# Reading a nanobody interface, mutation by mutation

The target, a putative bacterial transcriptional regulator: MEAVREPAPVAKPARGSKKSRARSRSGIEPNNVRKLRQEAMMSKAELARRAGVSPLTIDRVEAGCPCRMDTKRKILEALGLKPSARAEVWPDIDAQS

The starting nanobody: QVQLQESGGGLVQAGSSLRLACAATGSLSSLNSVGWYRQAPGKQRGMVAIIRSEDNILYADSVKGRFTISRDNAKNTVYLQMNSLKPEDTATYYCHARTQEGWGGEIEFDFYWGQGTQVTVSS

Computed backbone of the complex, before any changes:
Amino acid sequence: MEAVREPAPVAKPARGSKKSRARSRSGIEPNNVRKLRQEAMMSKAELARRAGVSPLTIDRVEAGCPCRMDTKRKILEALGLKPSARAEVWPDIDAQS
Amino acid sequence: QVQLQESGGGLVQAGSSLRLACAATGSLSSLNSVGWYRQAPGKQRGMVAIIRSEDNILYADSVKGRFTISRDNAKNTVYLQMNSLKPEDTATYYCHARTQEGWGGEIEFDFYWGQGTQVTVSS
Repeated sequence: MEAVREPAPVAKPARGSKKSRARSRSGIEPNNVRKLRQEAMMSKAELARRAGVSPLTIDRVEAGCPCRMDTKRKILEALGLKPSARAEVWPDIDAQS
Repeated sequence: QVQLQESGGGLVQAGSSLRLACAATGSLSSLNSVGWYRQAPGKQRGMVAIIRSEDNILYADSVKGRFTISRDNAKNTVYLQMNSLKPEDTATYYCHARTQEGWGGEIEFDFYWGQGTQVTVSS
């Protein structure tokens, strides 16, 4: 492999919860918020501050709890993403219409 | 597979500029993000700048206004223009790329790192 494959810079404490229980198959909104936050090396508190939401909101979103489009917009902006990138964060966001 | 090769590092005086380049194999348009990270001795690696699809860009607070990330798809290269360099910017700078693979319930990120290029800023 010509590019070195290393653990993501923020993936150090991947212990205990190899598969999140929040991946429940009912009422769950799968998303990449945690992965994108960790890629940018933000804490949950830092992302919450940038998005103008509580850290609990970030916790719930990362666990797959559904949230309103306004909350999604705020999180997108805090991650440096335009609304047109929403499907990269919430892959199923447009499938329900 | 993606291969990344950094260039453009060096020793410069404070206040100077450098431009780093990250050349990739394969098409840059197939990557979900390309970014620059840096690590000084004894410190954790930190994000500097990320350019994502549709040129969505994120900067670390410490470099905003001084550093500019850009993409040239024709040259298959991502650049980091570093202006007004400070001794605190001294670090090994790494290019990092991410792809998004797997669909239908599980999305996996694959990460690719370059070998790094040294930037040293003397006062």

Residues are numbered sequentially along each chain, not by an antibody scheme. The site spans the target's helical residues K35, L36, E39, A40, R50, L79, S84 and E88, and loop residues such as N32, M41, M42 and G80 to K82.

At the start, the binder's S33, Y37, R52 and R98 surround target E39. Its CDR2 reaches from target L79 to E88, while CDR3 meets target N32, K35 and L36. All structures and outcomes here are computed, not measured.

Each trial is compared with the parent sequence, meaning the best design so far. Mutations always refer to the binder.

## Trial 1

Q: What follows from S53->R in CDR2 together with I107->T in CDR3?

A: Predicted binding is improved, and both mutations enter the parent sequence. The pose shifts, and R53 only grazes target E88, to which serine was hydrogen-bonded. T107 keeps the backbone hydrogen bond to target K35 and adds contact with target N32, a plausible partner for a small polar side chain. Neither mutation can be credited alone.

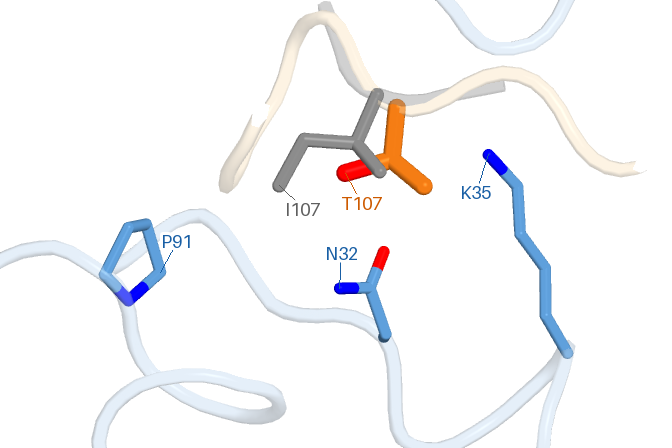
I107->T beside target N32, K35 and P91, with the old side chain gray, the new one orange and target residues blue. These views use one predicted model apiece and draw its polar contacts as dashes; only those that persist from model to model count as bonds in the text.

## Trial 2

Q: How does R52->Y in CDR2 fare?

A: It gives a better predicted binder and is carried forward. Tyrosine gives up the salt bridge to target E39 but still hydrogen-bonds to the L79 backbone and rests against L81. Its ring may suit that leucine while R98 remains to pair with E39. The pose also shifts, easing a close approach between two positive charges, binder K64 and target R50.

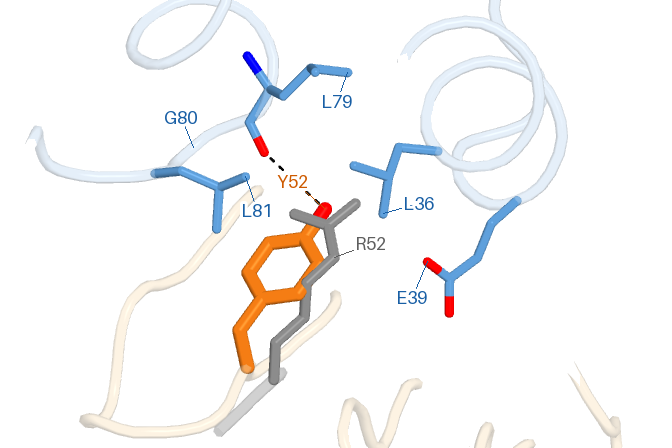
R52->Y with target E39, L79, G80 and L81.

## Trial 3

Q: What about I50->V in CDR2 with D110->E in CDR3?

A: Predicted binding is sharply reduced, and no reliable complex emerges. I50 lay against target E39 and A40, whereas D110 only brushed A3 and V4. Losing a methyl group at 50 may leave a gap, though the second mutation clouds that inference.

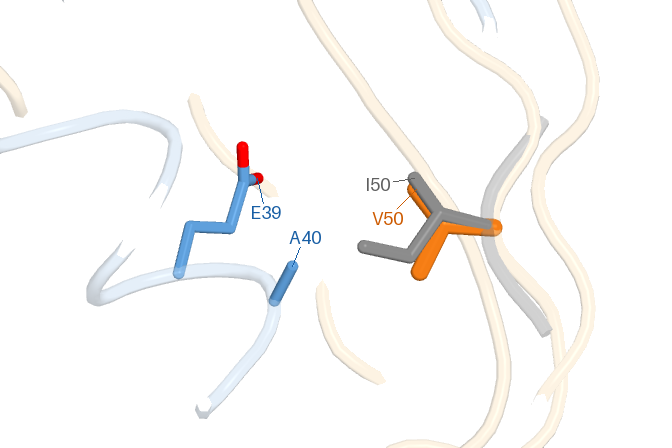
I50->V laid onto the parent's pose, with target E39 and A40.

## Trial 4

Q: Does L28->I in CDR1 make a difference?

A: The variant is a much poorer predicted binder, with a shifted pose. Neither side chain touches the target consistently, so the contacts do not explain this result.

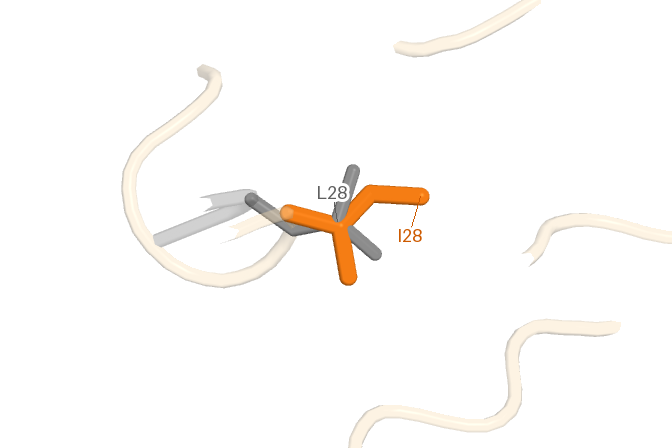
L28->I, with no target residue close enough to draw.

## Trial 5

Q: What happens with E54->G in CDR2?

A: Predicted binding is greatly reduced. Glutamate hydrogen-bonded to target S84; glycine makes no lasting contact, and the pose moves. The cause could be the missing side chain or the extra backbone freedom that glycine brings.

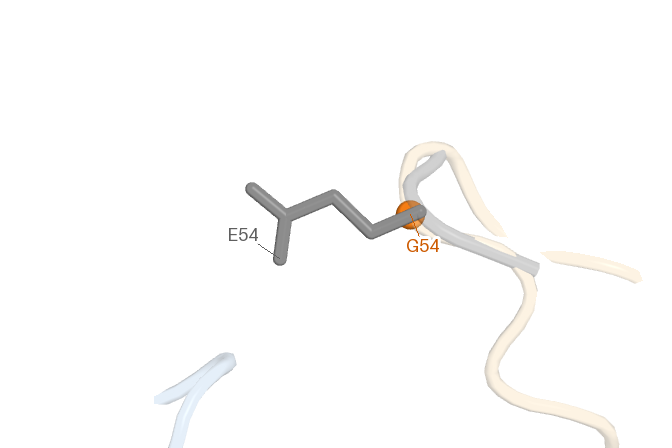
E54->G, with the old binder laid onto the new pose and no target residue close enough to draw.

## Trial 6

Q: And F109->S in CDR3?

A: This is a far poorer predicted binder, with no dependable pose. The phenylalanine ring covered target N32, K35 and L36. Small, polar serine probably cannot replace its hydrophobic contact with the leucine and the lysine's carbon chain.

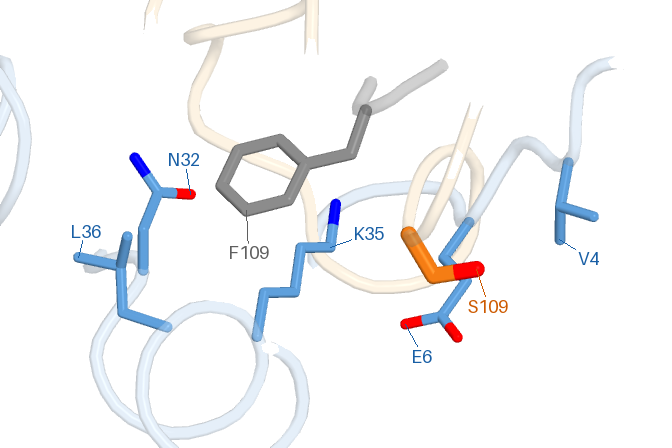
F109->S laid onto the parent's pose, with target N32, K35 and L36.

## Trial 7

Q: Where do I50->H in CDR2 and G105->D in CDR3 lead?

A: Predicted binding is heavily reduced, and the binder's placement becomes uncertain. G105 had no regular target contact, while I50 met E39 and A40. A polar ring may fit poorly against that alanine, or aspartate may disturb CDR3; the pair leaves this open.

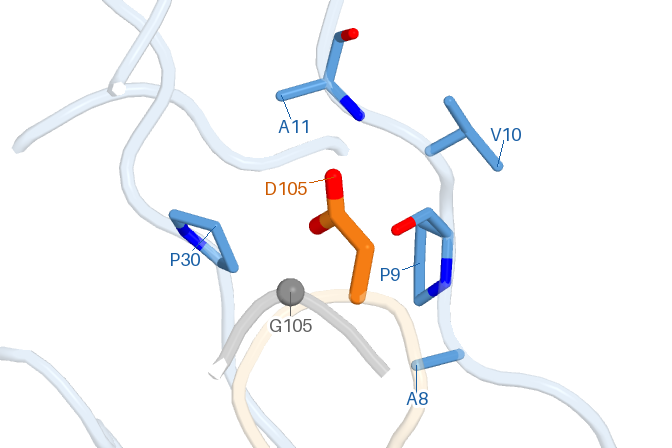
G105->D laid onto the parent's pose, near target A8 to A11 and P30.

## Trial 8

Q: What comes of N56->Y in CDR2 plus R98->T in CDR3?

A: The result is a much poorer predicted binder in a different pose. Position 56 leaves target L81 and K82 for R60 and C65. Position 98 loses its salt bridge to target E39 and meets I28 instead. Either added bulk or lost charge could drive the move.

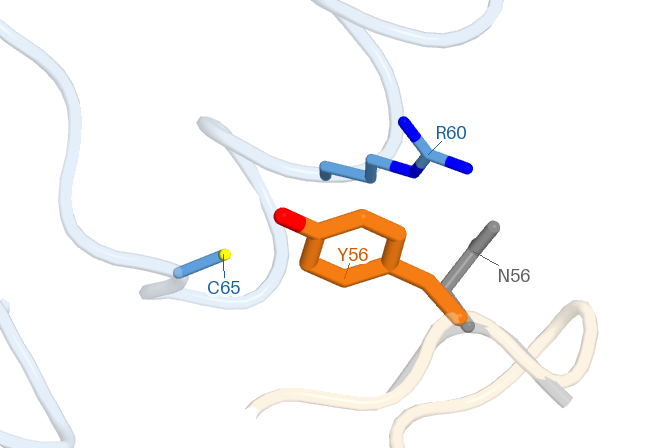
N56->Y with target R60 and C65, the old binder laid onto the new pose.

## Trial 9

Q: What does F111->Y do in CDR3?

A: Predicted binding is improved, and Y111 joins the parent sequence. Phenylalanine skimmed target A3 and V4; in the shifted pose, tyrosine skims K35. A hydroxyl may suit this partly polar edge, but such faint contacts do not account for the gain.

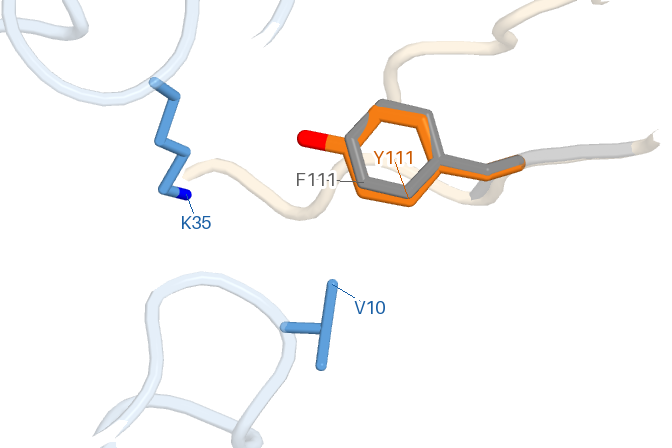
F111->Y with target V10 and K35, the old binder laid onto the new pose.

## Trial 10

Q: How does the interface respond to I50->R in CDR2?

A: Predicted binding is strongly reduced. Arginine forms a salt bridge with target E39 but gives up isoleucine's contact with A40. Two hydrogen bonds also disappear: binder S33 to target E39, and binder Q100 to the target E88 backbone. The new charge seems to displace existing contacts. All three replacements at 50 are consistent with a close fit for isoleucine, though only this one is tested alone.

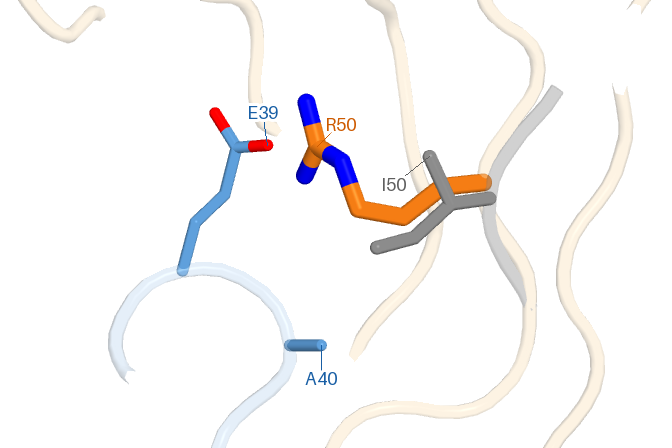
I50->R with target E39 and A40.

## Trial 11

Q: What is the effect of R98->L in CDR3?

A: It makes a far poorer predicted binder that finds no convincing pose. Arginine lay along target E39 and balanced its charge. Leucine offers only hydrocarbon, so the lost salt bridge is the likely cause, as it may have been with T98.

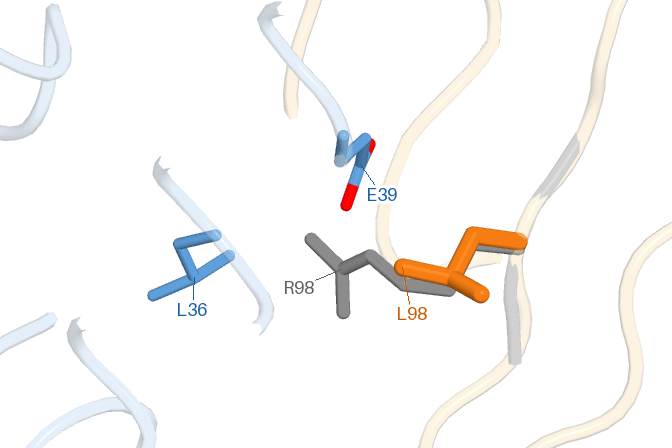
R98->L laid onto the parent's pose, with target L36 and E39.

## Trial 12

Q: What if CDR2 takes both L58->I and Y59->V?

A: Predicted binding is greatly reduced. L58 nestled against target M42, L79 and G80, whereas I58 meets A40. V59 loses the backbone hydrogen bond to target R50. Binder N32 gains a hydrogen bond to target E88, and N56 one to the G80 backbone, but N56 leaves target L81 and T107 leaves target N32. Two side chains branching near the backbone may reposition this strand; their effects cannot be separated.

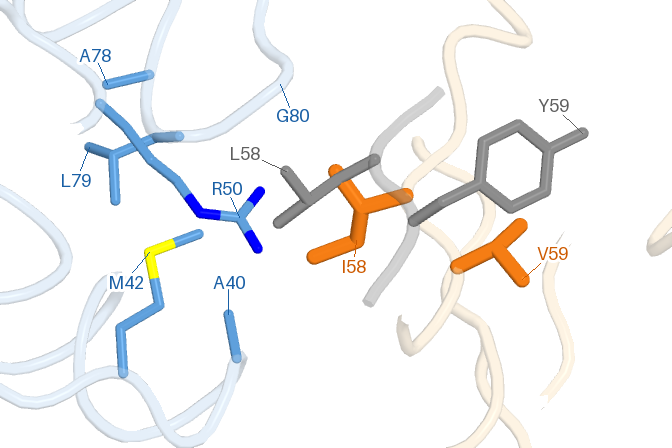
L58->I and Y59->V with target A40, M42, R50, L79 and G80.

## Trial 13

Q: How does N56->G in CDR2 turn out?

A: It yields a better predicted binder and becomes the parent sequence. Asparagine pressed against target L81 and K82, while glycine just brushes G80 and K82. Binder E54 now lies against target S84 and A85, although it nears the like-charged E88, and binder M47 loses target M41. Removing the side chain may let the loop settle closer.

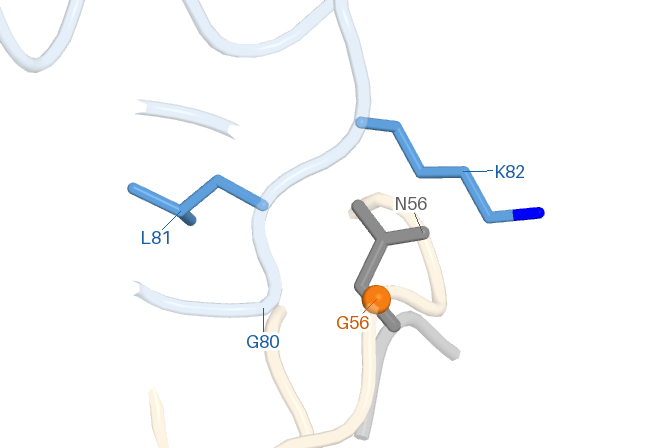
N56->G with target G80, L81 and K82.

## Trial 14

Q: What does E54->S in CDR2 bring?

A: Predicted binding is essentially unchanged, and the parent keeps E54. Serine only grazes target K82, S84 and A85. It loses the hydrogen bond to S84, perhaps offset by relief of the repulsions from target E88 and between binder K64 and target R50. That bond is therefore dispensable here. The earlier loss with glycine may reflect flexibility, although its parent differed.

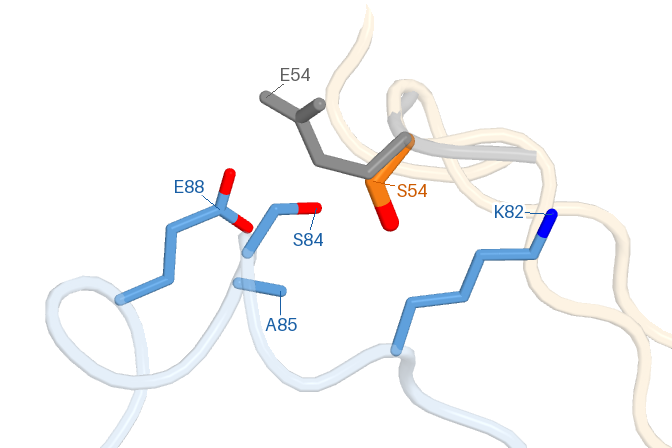
E54->S with target K82, S84, A85 and E88.

## Trial 15

Q: What about G104->L in CDR3?

A: The pose shifts, yet predicted binding is about unchanged, and G104 stays. Glycine lightly touched target P91 and D92, and leucine finds no stable partner, so its hydrophobic surface apparently goes unused.

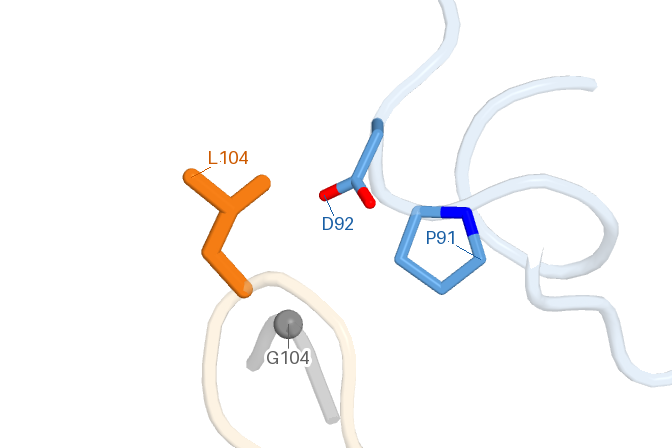
G104->L with target P91 and D92, the old binder laid onto the new pose.

## Trial 16

Q: What happens when N32->Y in CDR1 accompanies L58->F in CDR2?

A: The variant is a much poorer predicted binder, without a trustworthy pose. Binder N32 hydrogen-bonded to target E88, and L58 fitted against M42, L79 and G80. Either aromatic ring could crowd its site, so neither can be singled out.

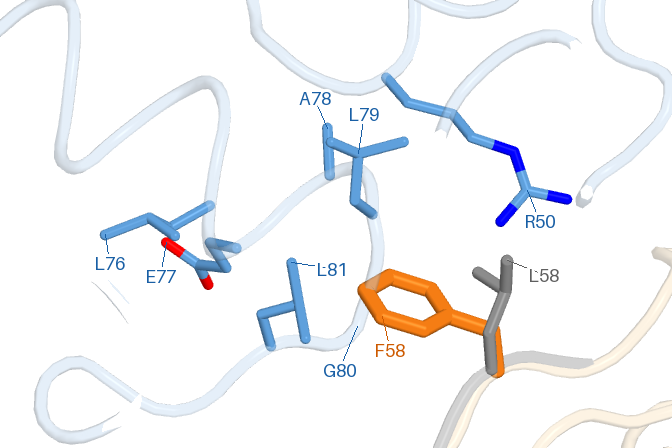
L58->F laid onto the parent's pose, with target R50 and L76 to L81.

## What this target wants

The best design is the one from trial 13, carrying R52->Y, S53->R, N56->G, I107->T and F111->Y. It is a far better predicted binder than the start, and its interface is modelled with confidence.

Its sequence: QVQLQESGGGLVQAGSSLRLACAATGSLSSLNSVGWYRQAPGKQRGMVAIIYREDGILYADSVKGRFTISRDNAKNTVYLQMNSLKPEDTATYYCHARTQEGWGGETEFDYYWGQGTQVTVSS

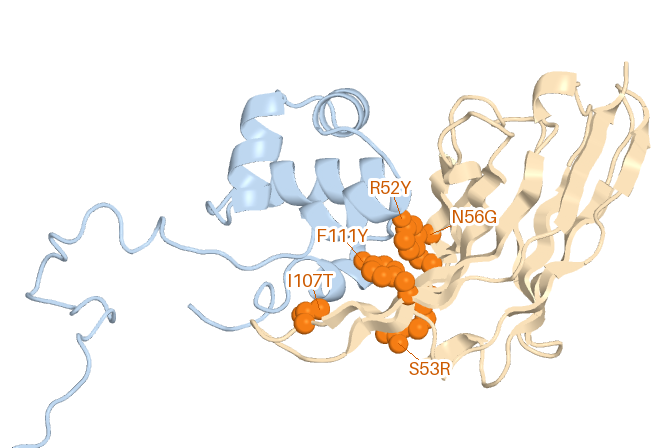
The final complex, with the target pale blue, the binder pale orange and side chains that differ from the start as orange spheres.

The predictions favor a positive charge at binder position 98 facing target E39, supported by hydrogen bonds from binder S33 and Y37. Around it they favor fitted nonpolar contacts: binder I50 on target A40, F109 on K35 and L36, and Y52 on G80 and L81. They probably also favor L58 on target M42 and L79, though it changes only in pairs. Binder D61, never varied, pairs with target R49 and R50.

At the edges, the predictions favor glycine at 56, tyrosine at 111, and R53 with T107 as a pair. They accept glutamate or serine at 54 and glycine or leucine at 104.

They argue against arginine at 50, glycine at 54, removing the charge at 98 or the ring at 109, and swapping L28 for isoleucine, even though it lies outside the contact surface.